# A nanobody against a bacterial DUF5659 domain-containing protein

The starting design was a 122-residue nanobody whose three CDR loops sat against helices and adjoining loops of the target, a bacterial DUF5659 domain-containing protein.

Target: MGSSNAPPSCDGNYRTSDIYFAAFLKTAGVTFIGTEVDEEDQRRTVFLFENTETMRDLRNKYFNRTAKVAALSYADEVKALKSMTFGGGRRQGGG

Starting design, numbered sequentially: QVQLVESGGGSAQPGGSLRLSCAVSGSGFIIRNVGWFRQAPGKQRELVARIFALVDYINYADSVKGRFTISRDNGWNTVYLQSNSLKPEDSAVYYCNVRVRDLRTGESATYWGQGTQVTVSS

Backbone model:
Amino acid sequence: MGSSNAPPSCDGNYRTSDIYFAAFLKTAGVTFIGTEVDEEDQRRTVFLFENTETMRDLRNKYFNRTAKVAALSYADEVKALKSMTFGGGRRQGGG
Amino acid sequence: QVQLVESGGGSAQPGGSLRLSCAVSGSGFIIRNVGWFRQAPGKQRELVARIFALVDYINYADSVKGRFTISRDNGWNTVYLQSNSLKPEDSAVYYCNVRVRDLRTGESATYWGQGTQVTVSS
Repeated sequence: MGSSNAPPSCDGNYRTSDIYFAAFLKTAGVTFIGTEVDEEDQRRTVFLFENTETMRDLRNKYFNRTAKVAALSYADEVKALKSMTFGGGRRQGGG
Repeated sequence: QVQLVESGGGSAQPGGSLRLSCAVSGSGFIIRNVGWFRQAPGKQRELVARIFALVDYINYADSVKGRFTISRDNGWNTVYLQSNSLKPEDSAVYYCNVRVRDLRTGESATYWGQGTQVTVSS
């Protein structure tokens, strides 16, 4: 087991539904593991990342409003993650 | 593809200094971050320092804070680890690691150098 009260690294993933924070982590190069559907709201996508000291430091900077990020690279990652949240076949006018 | 070449390893006396270099070359990628890792015999590989290209962040292992400085040139062609106040416990093979966004696929990729030996005599 790891040195924290969290489960081993394969069970200790960081989960977030905040797409803008997720895009920030992807831009930085924090390992993106994939997505899950939220158990309490199946319309909500949950993004999974490695749960490392680096990820937690970046989280603190982001939510303390002190993080800086390359603007176009960040925008690209936001767009990429948004495309994953609508990949269930649901469409306006189609449905 | 990414190519990594480490240099600057060697022998030092306690209290001495070494400057490690990681030359990063190739095309078709954007660097996300570059790090130095080290591995001593019988131990697991550990992060020493990591500098981030697209966010304003540098991470140091507690064991090297105040002694080691990671930096890079303006073009991110070379990343340096200035290793001061060296101790025998700093003896290890030091590896450069780079994480990139592949411009062709948009996916992340990780590359490792072959390593450079640092030996600090007791």

All structures and binding changes here were computed, not measured.

In CDR2, Phe52, Leu54 and Val55 covered a largely nonpolar patch formed by target Phe24, Thr27, Ala28, Val69 and Ala70. The backbones of Leu54 and Asp56 paired with those of target Ala70 and Lys68, while Tyr57 lay along the target helix from Thr54 to Lys61. Arg32 and Asn33 in CDR1 and Arg99 in CDR3 hydrogen-bonded to the target backbone at Lys26, Ala28 and Gly29, respectively. Arg32 and Arg101 formed salt bridges with target Glu77, and Arg99 with target Glu50.

## L54M+Y57H

L54M+Y57H was predicted to come out far behind the starting design. Leu54 had rested on target Thr27 and Ala70, and Tyr57 had hydrogen-bonded to target Asp57. The mutant found no reliable placement, leaving neither edit individually to blame.

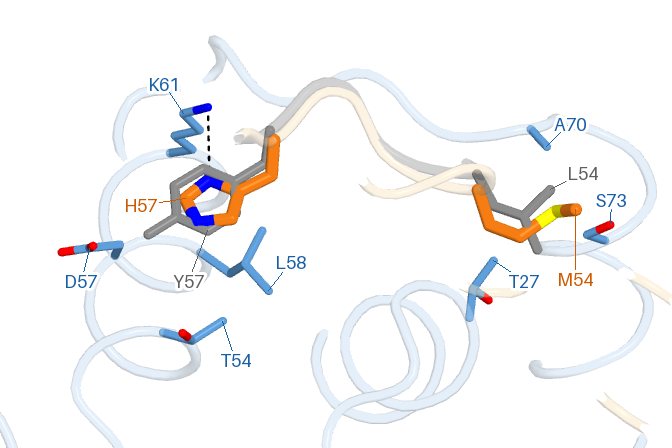
L54M+Y57H near target Thr27, Asp57 and Ala70, with old side chains gray, new ones orange and target residues blue. Each close-up shows one of several predicted models, with close polar atoms joined by dashes; a bond that most other predictions lack is treated as absent in the text.

## L54K+V55A

In the L54K+V55A mutant, the modelled interaction was greatly weakened. Its pose was uncertain, but adding a charge while shrinking Val55 plausibly left target Phe24, Ala28 and Val69 poorly covered.

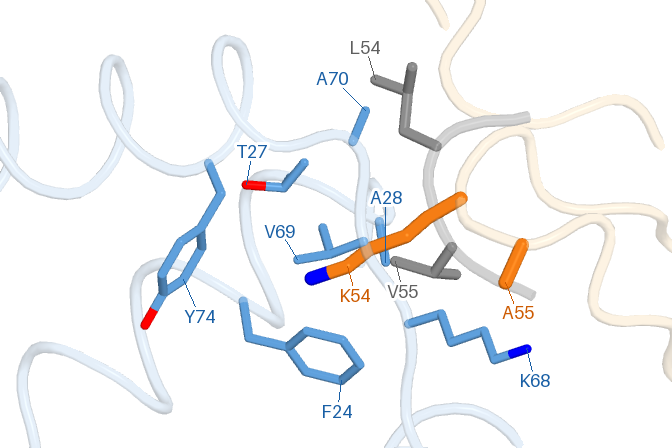
L54K+V55A, overlaid on the earlier pose, near target Phe24, Thr27 and Ala70.

## L54I+V55I

For L54I+V55I, predicted binding was much lower. Both side chains stayed aliphatic, yet no dependable pose emerged, suggesting that shape mattered here as well as hydrophobicity.

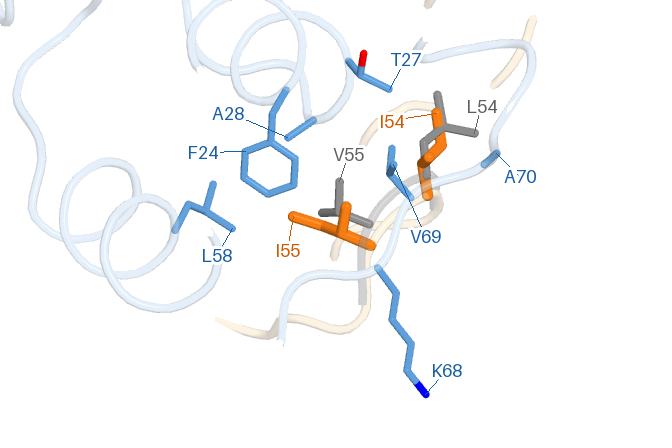
L54I+V55I near target Phe24, Thr27 and Val69.

## N33H+L54K

N33H+L54K was detrimental to predicted binding. Lys54 kept leucine's contacts, while His33 gave up the hydrogen bond to target Ala28 and simply leaned on target Gly29. Either that loss or the new charge could have been responsible.

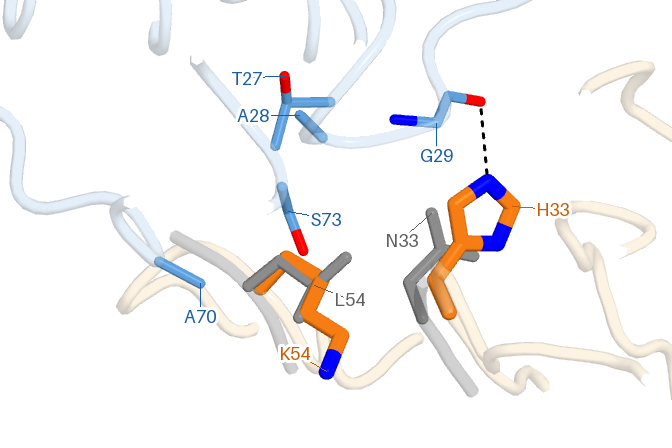
N33H+L54K near target Ala28, Gly29 and Ala70.

## L54Y+Y57S

L54Y+Y57S was expected to trail the working design, still the starting sequence. Tyr54 shifted from target Thr27 to Ser73, and Val55 lost target Val69. Ser57 hydrogen-bonded to target Lys61 but did not replace the ring's packing along that helix.

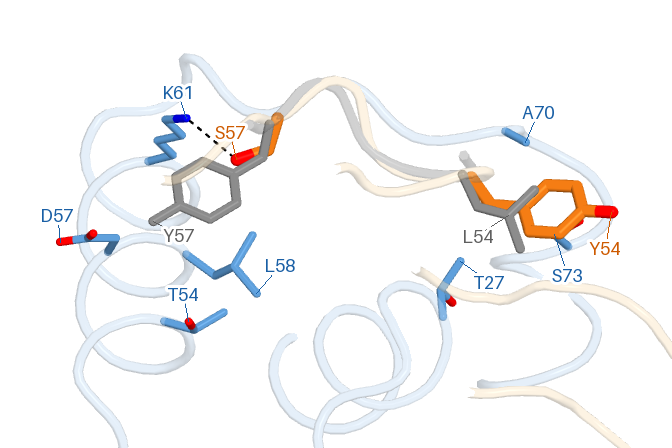
L54Y+Y57S near target Thr27, Lys61 and Ser73.

## V55T

In the V55T mutant, the computed interaction was sharply weakened, with no trustworthy pose. Threonine is about the size of valine, so the likely cost was a hydroxyl facing nonpolar target Phe24, Ala28 and Val69.

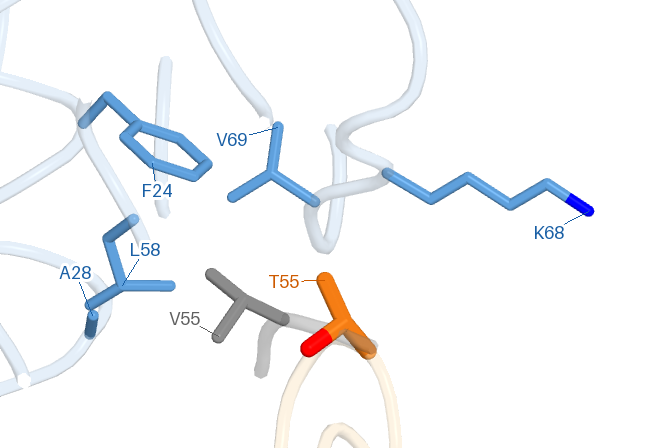
V55T, overlaid on the earlier pose, near target Phe24, Ala28 and Val69.

## L54F+Y57W

For L54F+Y57W, predicted binding held about steady, and the edits were not kept. Phe54 traded target Thr27 for Ser73, and Val55 again lost target Val69. Trp57 lacked the hydrogen bond to target Asp57 but still covered that residue and target Leu58 and Lys61, so a broad ring appeared acceptable there.

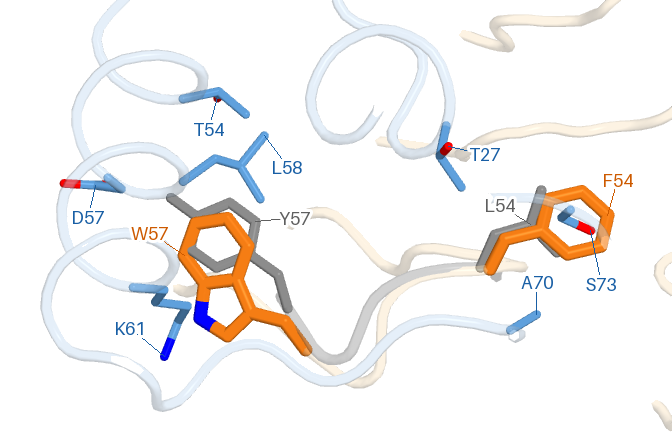
L54F+Y57W near target Leu58, Lys61 and Ser73.

## L54Y

L54Y alone was unfavorable for predicted binding. The backbone bond to target Ala70 survived, but the ring left target Thr27 for Ser73, Val55 lost target Val69, and Tyr57 lost target Thr54. Phe54 had shifted similarly without a net penalty, so the difference may have lain in the hydroxyl or in that mutant's Trp57.

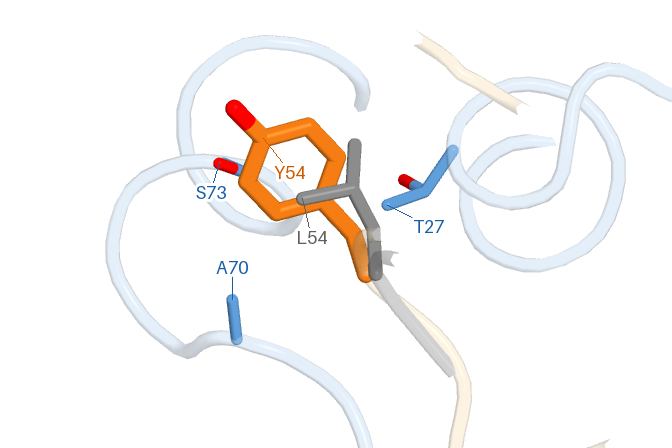
L54Y near target Thr27, Ala70 and Ser73.

## I58T

I58T was predicted to come out ahead and became the working design. Neither side chain made lasting contact with the target. Nearby Asp56, however, gained a salt bridge with target Lys61, packing against target Ala67 and a hydrogen bond to the target Lys68 backbone, while Tyr57 lost target Lys61. The benefit was probably indirect, through the set of CDR2.

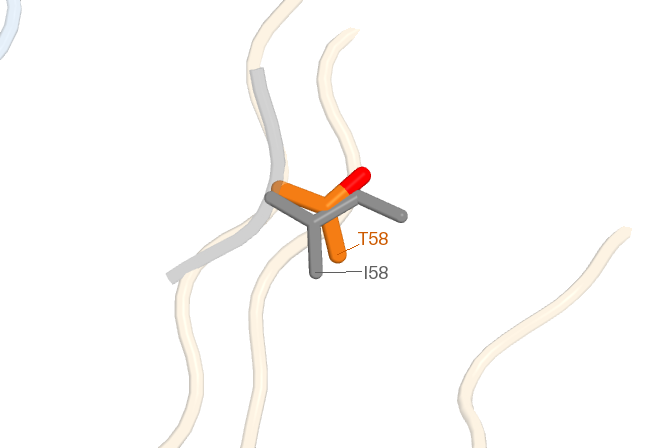
I58T, with no target residue close enough to be drawn.

## R32Q+V55I

In the R32Q+V55I mutant, the modelled interaction was strengthened, and both edits were carried forward. Gln32 gave up the salt bridge to target Glu77 but kept the hydrogen bond to the target Lys26 backbone. Ile55 retained valine's contacts and also reached target Leu58, perhaps filling the patch better. Neither edit was isolated, but the earlier L54I+V55I result now seemed more likely to reflect Ile54 or that particular pairing.

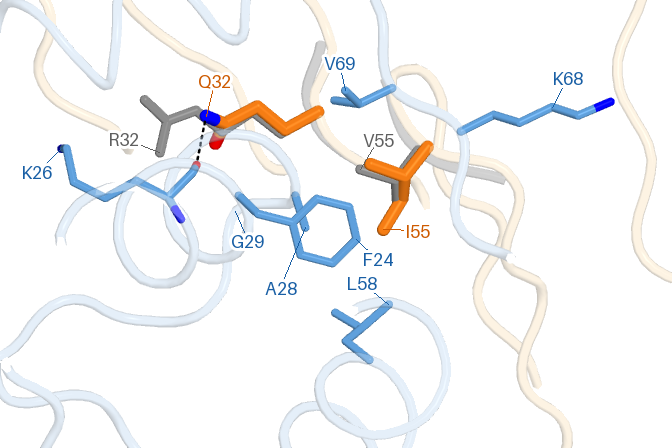
R32Q+V55I near target Phe24, Lys26 and Leu58.

## F52Y+G106P

For F52Y+G106P, predicted binding was higher, and the pair joined the working design. Tyr52 stayed on target Ala28 but left target Thr54. Gly106 had only grazed target Lys26, whereas the Pro106 backbone hydrogen-bonded to it, possibly because proline stiffened CDR3. Gln32 added a bond to the target Thr27 backbone, although Arg101 came near the like-charged target Lys26. The two edits' contributions could not be separated.

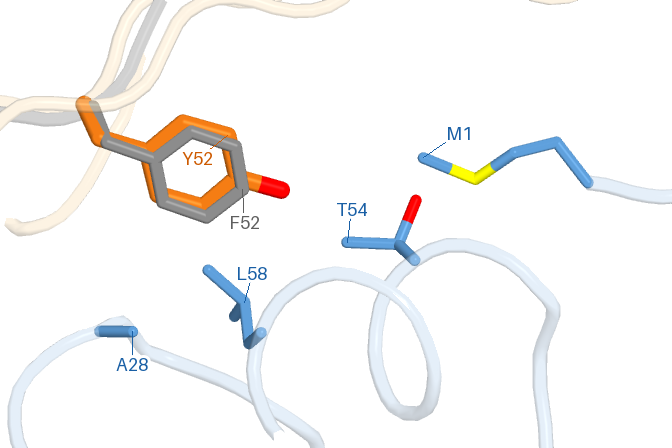
F52Y near target Ala28, Thr54 and Leu58.

## Y52M+I55L

Y52M+I55L was strongly detrimental to predicted binding, and the mutant had no credible pose. It removed the ring over target Ala28 and moved the branch point of the side chain facing target Phe24, Leu58 and Val69. Either change might have spoiled the fit.

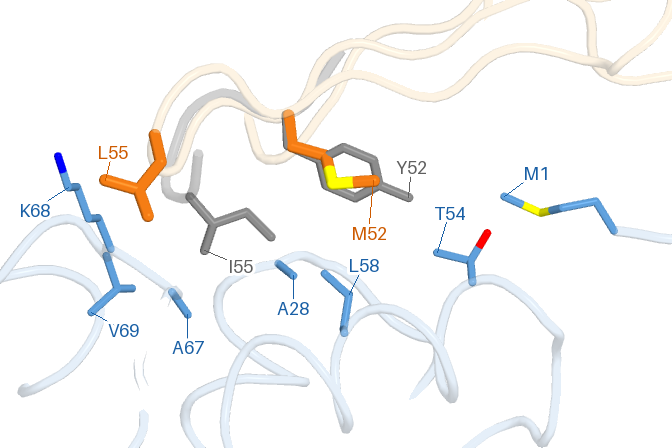
Y52M+I55L, overlaid on the earlier pose, near target Ala28, Leu58 and Val69.

## D56N+Y57F

D56N+Y57F was expected to finish about level with the working design and was not kept. Asn56 preserved its backbone bonds to target Lys61 and Lys68 and added contacts along target Thr66 to Lys68. Phe57 packed against target Leu58 and Lys61 but lost the bond to target Asp57, while Ile55 lost target Leu58. Gains and losses may have cancelled.

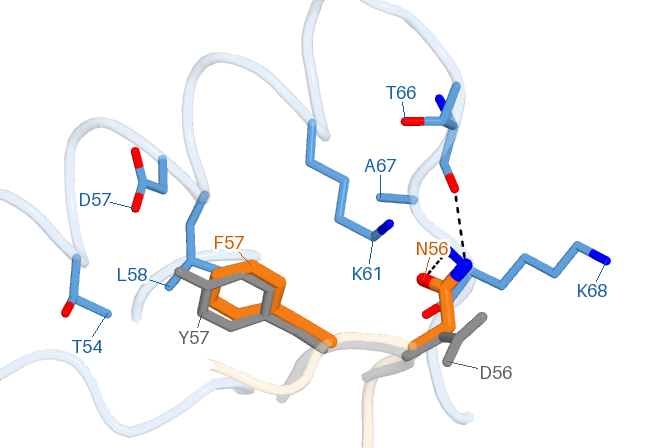
D56N+Y57F near target Asp57, Lys61 and Lys68.

## R99E

In the R99E mutant, the computed interaction was severely weakened, with no convincing pose. Arg99 had packed on target Gly29 and hydrogen-bonded to its backbone. Glutamate is shorter and cannot donate to a carbonyl, and its charge may also have been repelled by target Glu50.

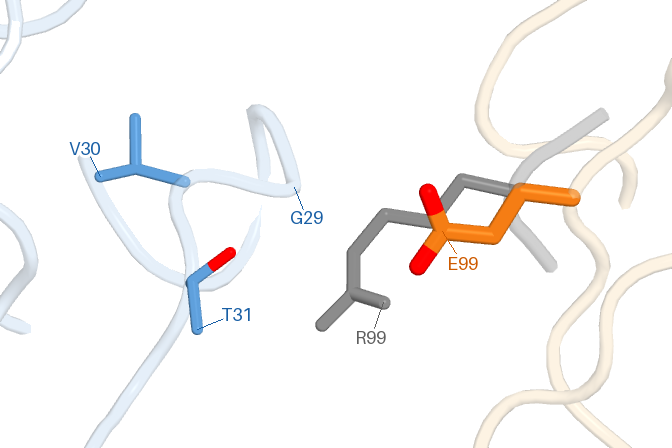
R99E near target Gly29, Val30 and Thr31.

## Q32L+T110D

For Q32L+T110D, predicted binding was lower. Leu32 still touched target Gly29 but could not make glutamine's hydrogen bonds to the target Lys26 and Thr27 backbone. Position 110 had no stable target contact before or after, so those lost bonds were the likelier cause.

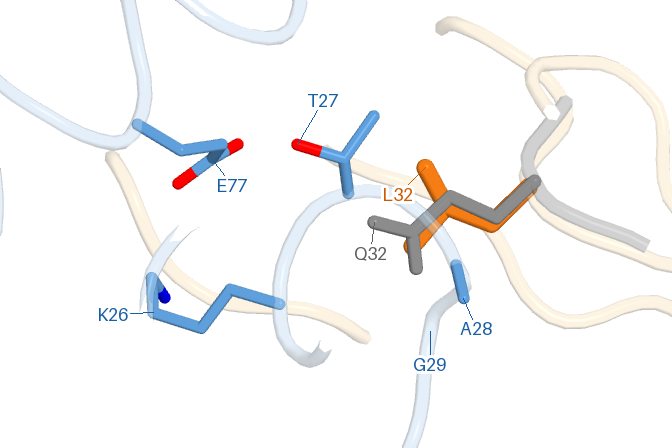
Q32L near target Lys26, Thr27 and Gly29.

## I30Y+L54V

I30Y+L54V was highly unfavorable for predicted binding. Ile30 had only brushed target Ser73, whereas Tyr30 packed on it and hydrogen-bonded to target Glu77. The shorter Val54 lost leucine's contact with target Ser73, and Asp56 lost its backbone bonds to target Lys61 and Lys68. Loosening of CDR2 may have outweighed the new contacts, though either edit could have caused it.

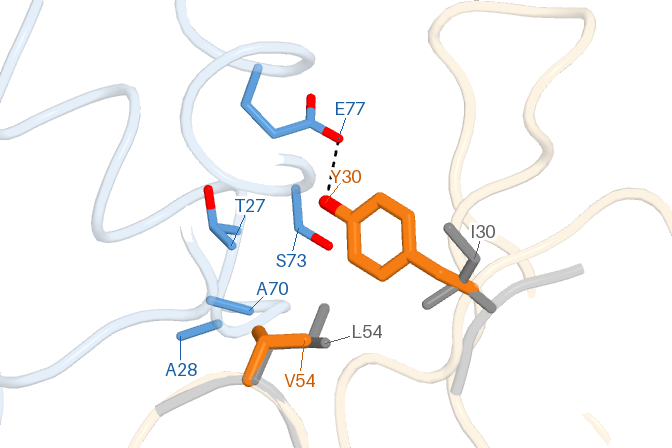
I30Y+L54V near target Ala70, Ser73 and Glu77.

## R32Q+F52Y+V55I+I58T+G106P

The best design overall carried these five edits and was predicted to bind far better than the start, with a confidently modelled interface.

Final design: QVQLVESGGGSAQPGGSLRLSCAVSGSGFIIQNVGWFRQAPGKQRELVARIYALIDYTNYADSVKGRFTISRDNGWNTVYLQSNSLKPEDSAVYYCNVRVRDLRTPESATYWGQGTQVTVSS

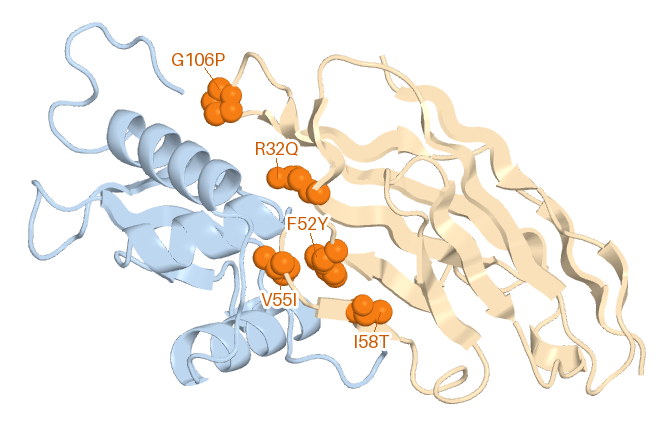
The final complex, with the target pale blue, the binder pale orange and side chains that differ from the start as orange spheres.

## What this target wants from a binder

The predictions favored a closely fitted CDR2, its backbone paired with target Lys68 and Ala70. They favored leucine at binder position 54, where no replacement appeared in an improved mutant, and isoleucine or valine at 55 against target Phe24, Ala28 and Val69. Aromatic rings were preferred at binder positions 52 and 57, the latter accepting tyrosine, phenylalanine or tryptophan in the combinations tried. Aspartate or asparagine suited binder position 56, and threonine helped at 58 without direct contact.

Around the target backbone from Lys26 to Gly29, the predictions favored hydrogen-bond donors: the binder's Gln32, Asn33 and Arg99. Binder Arg101 kept its salt bridge to target Glu77 but was never varied, and Pro106 was favored only in combination with Tyr52.

The clearest things to avoid, each computed as a single edit, were threonine at binder position 55, glutamate at 99 and tyrosine at 54. Paired edits also cautioned against isoleucine, valine or lysine at 54, leucine at 32, and any change that loosened the CDR2 backbone pairing.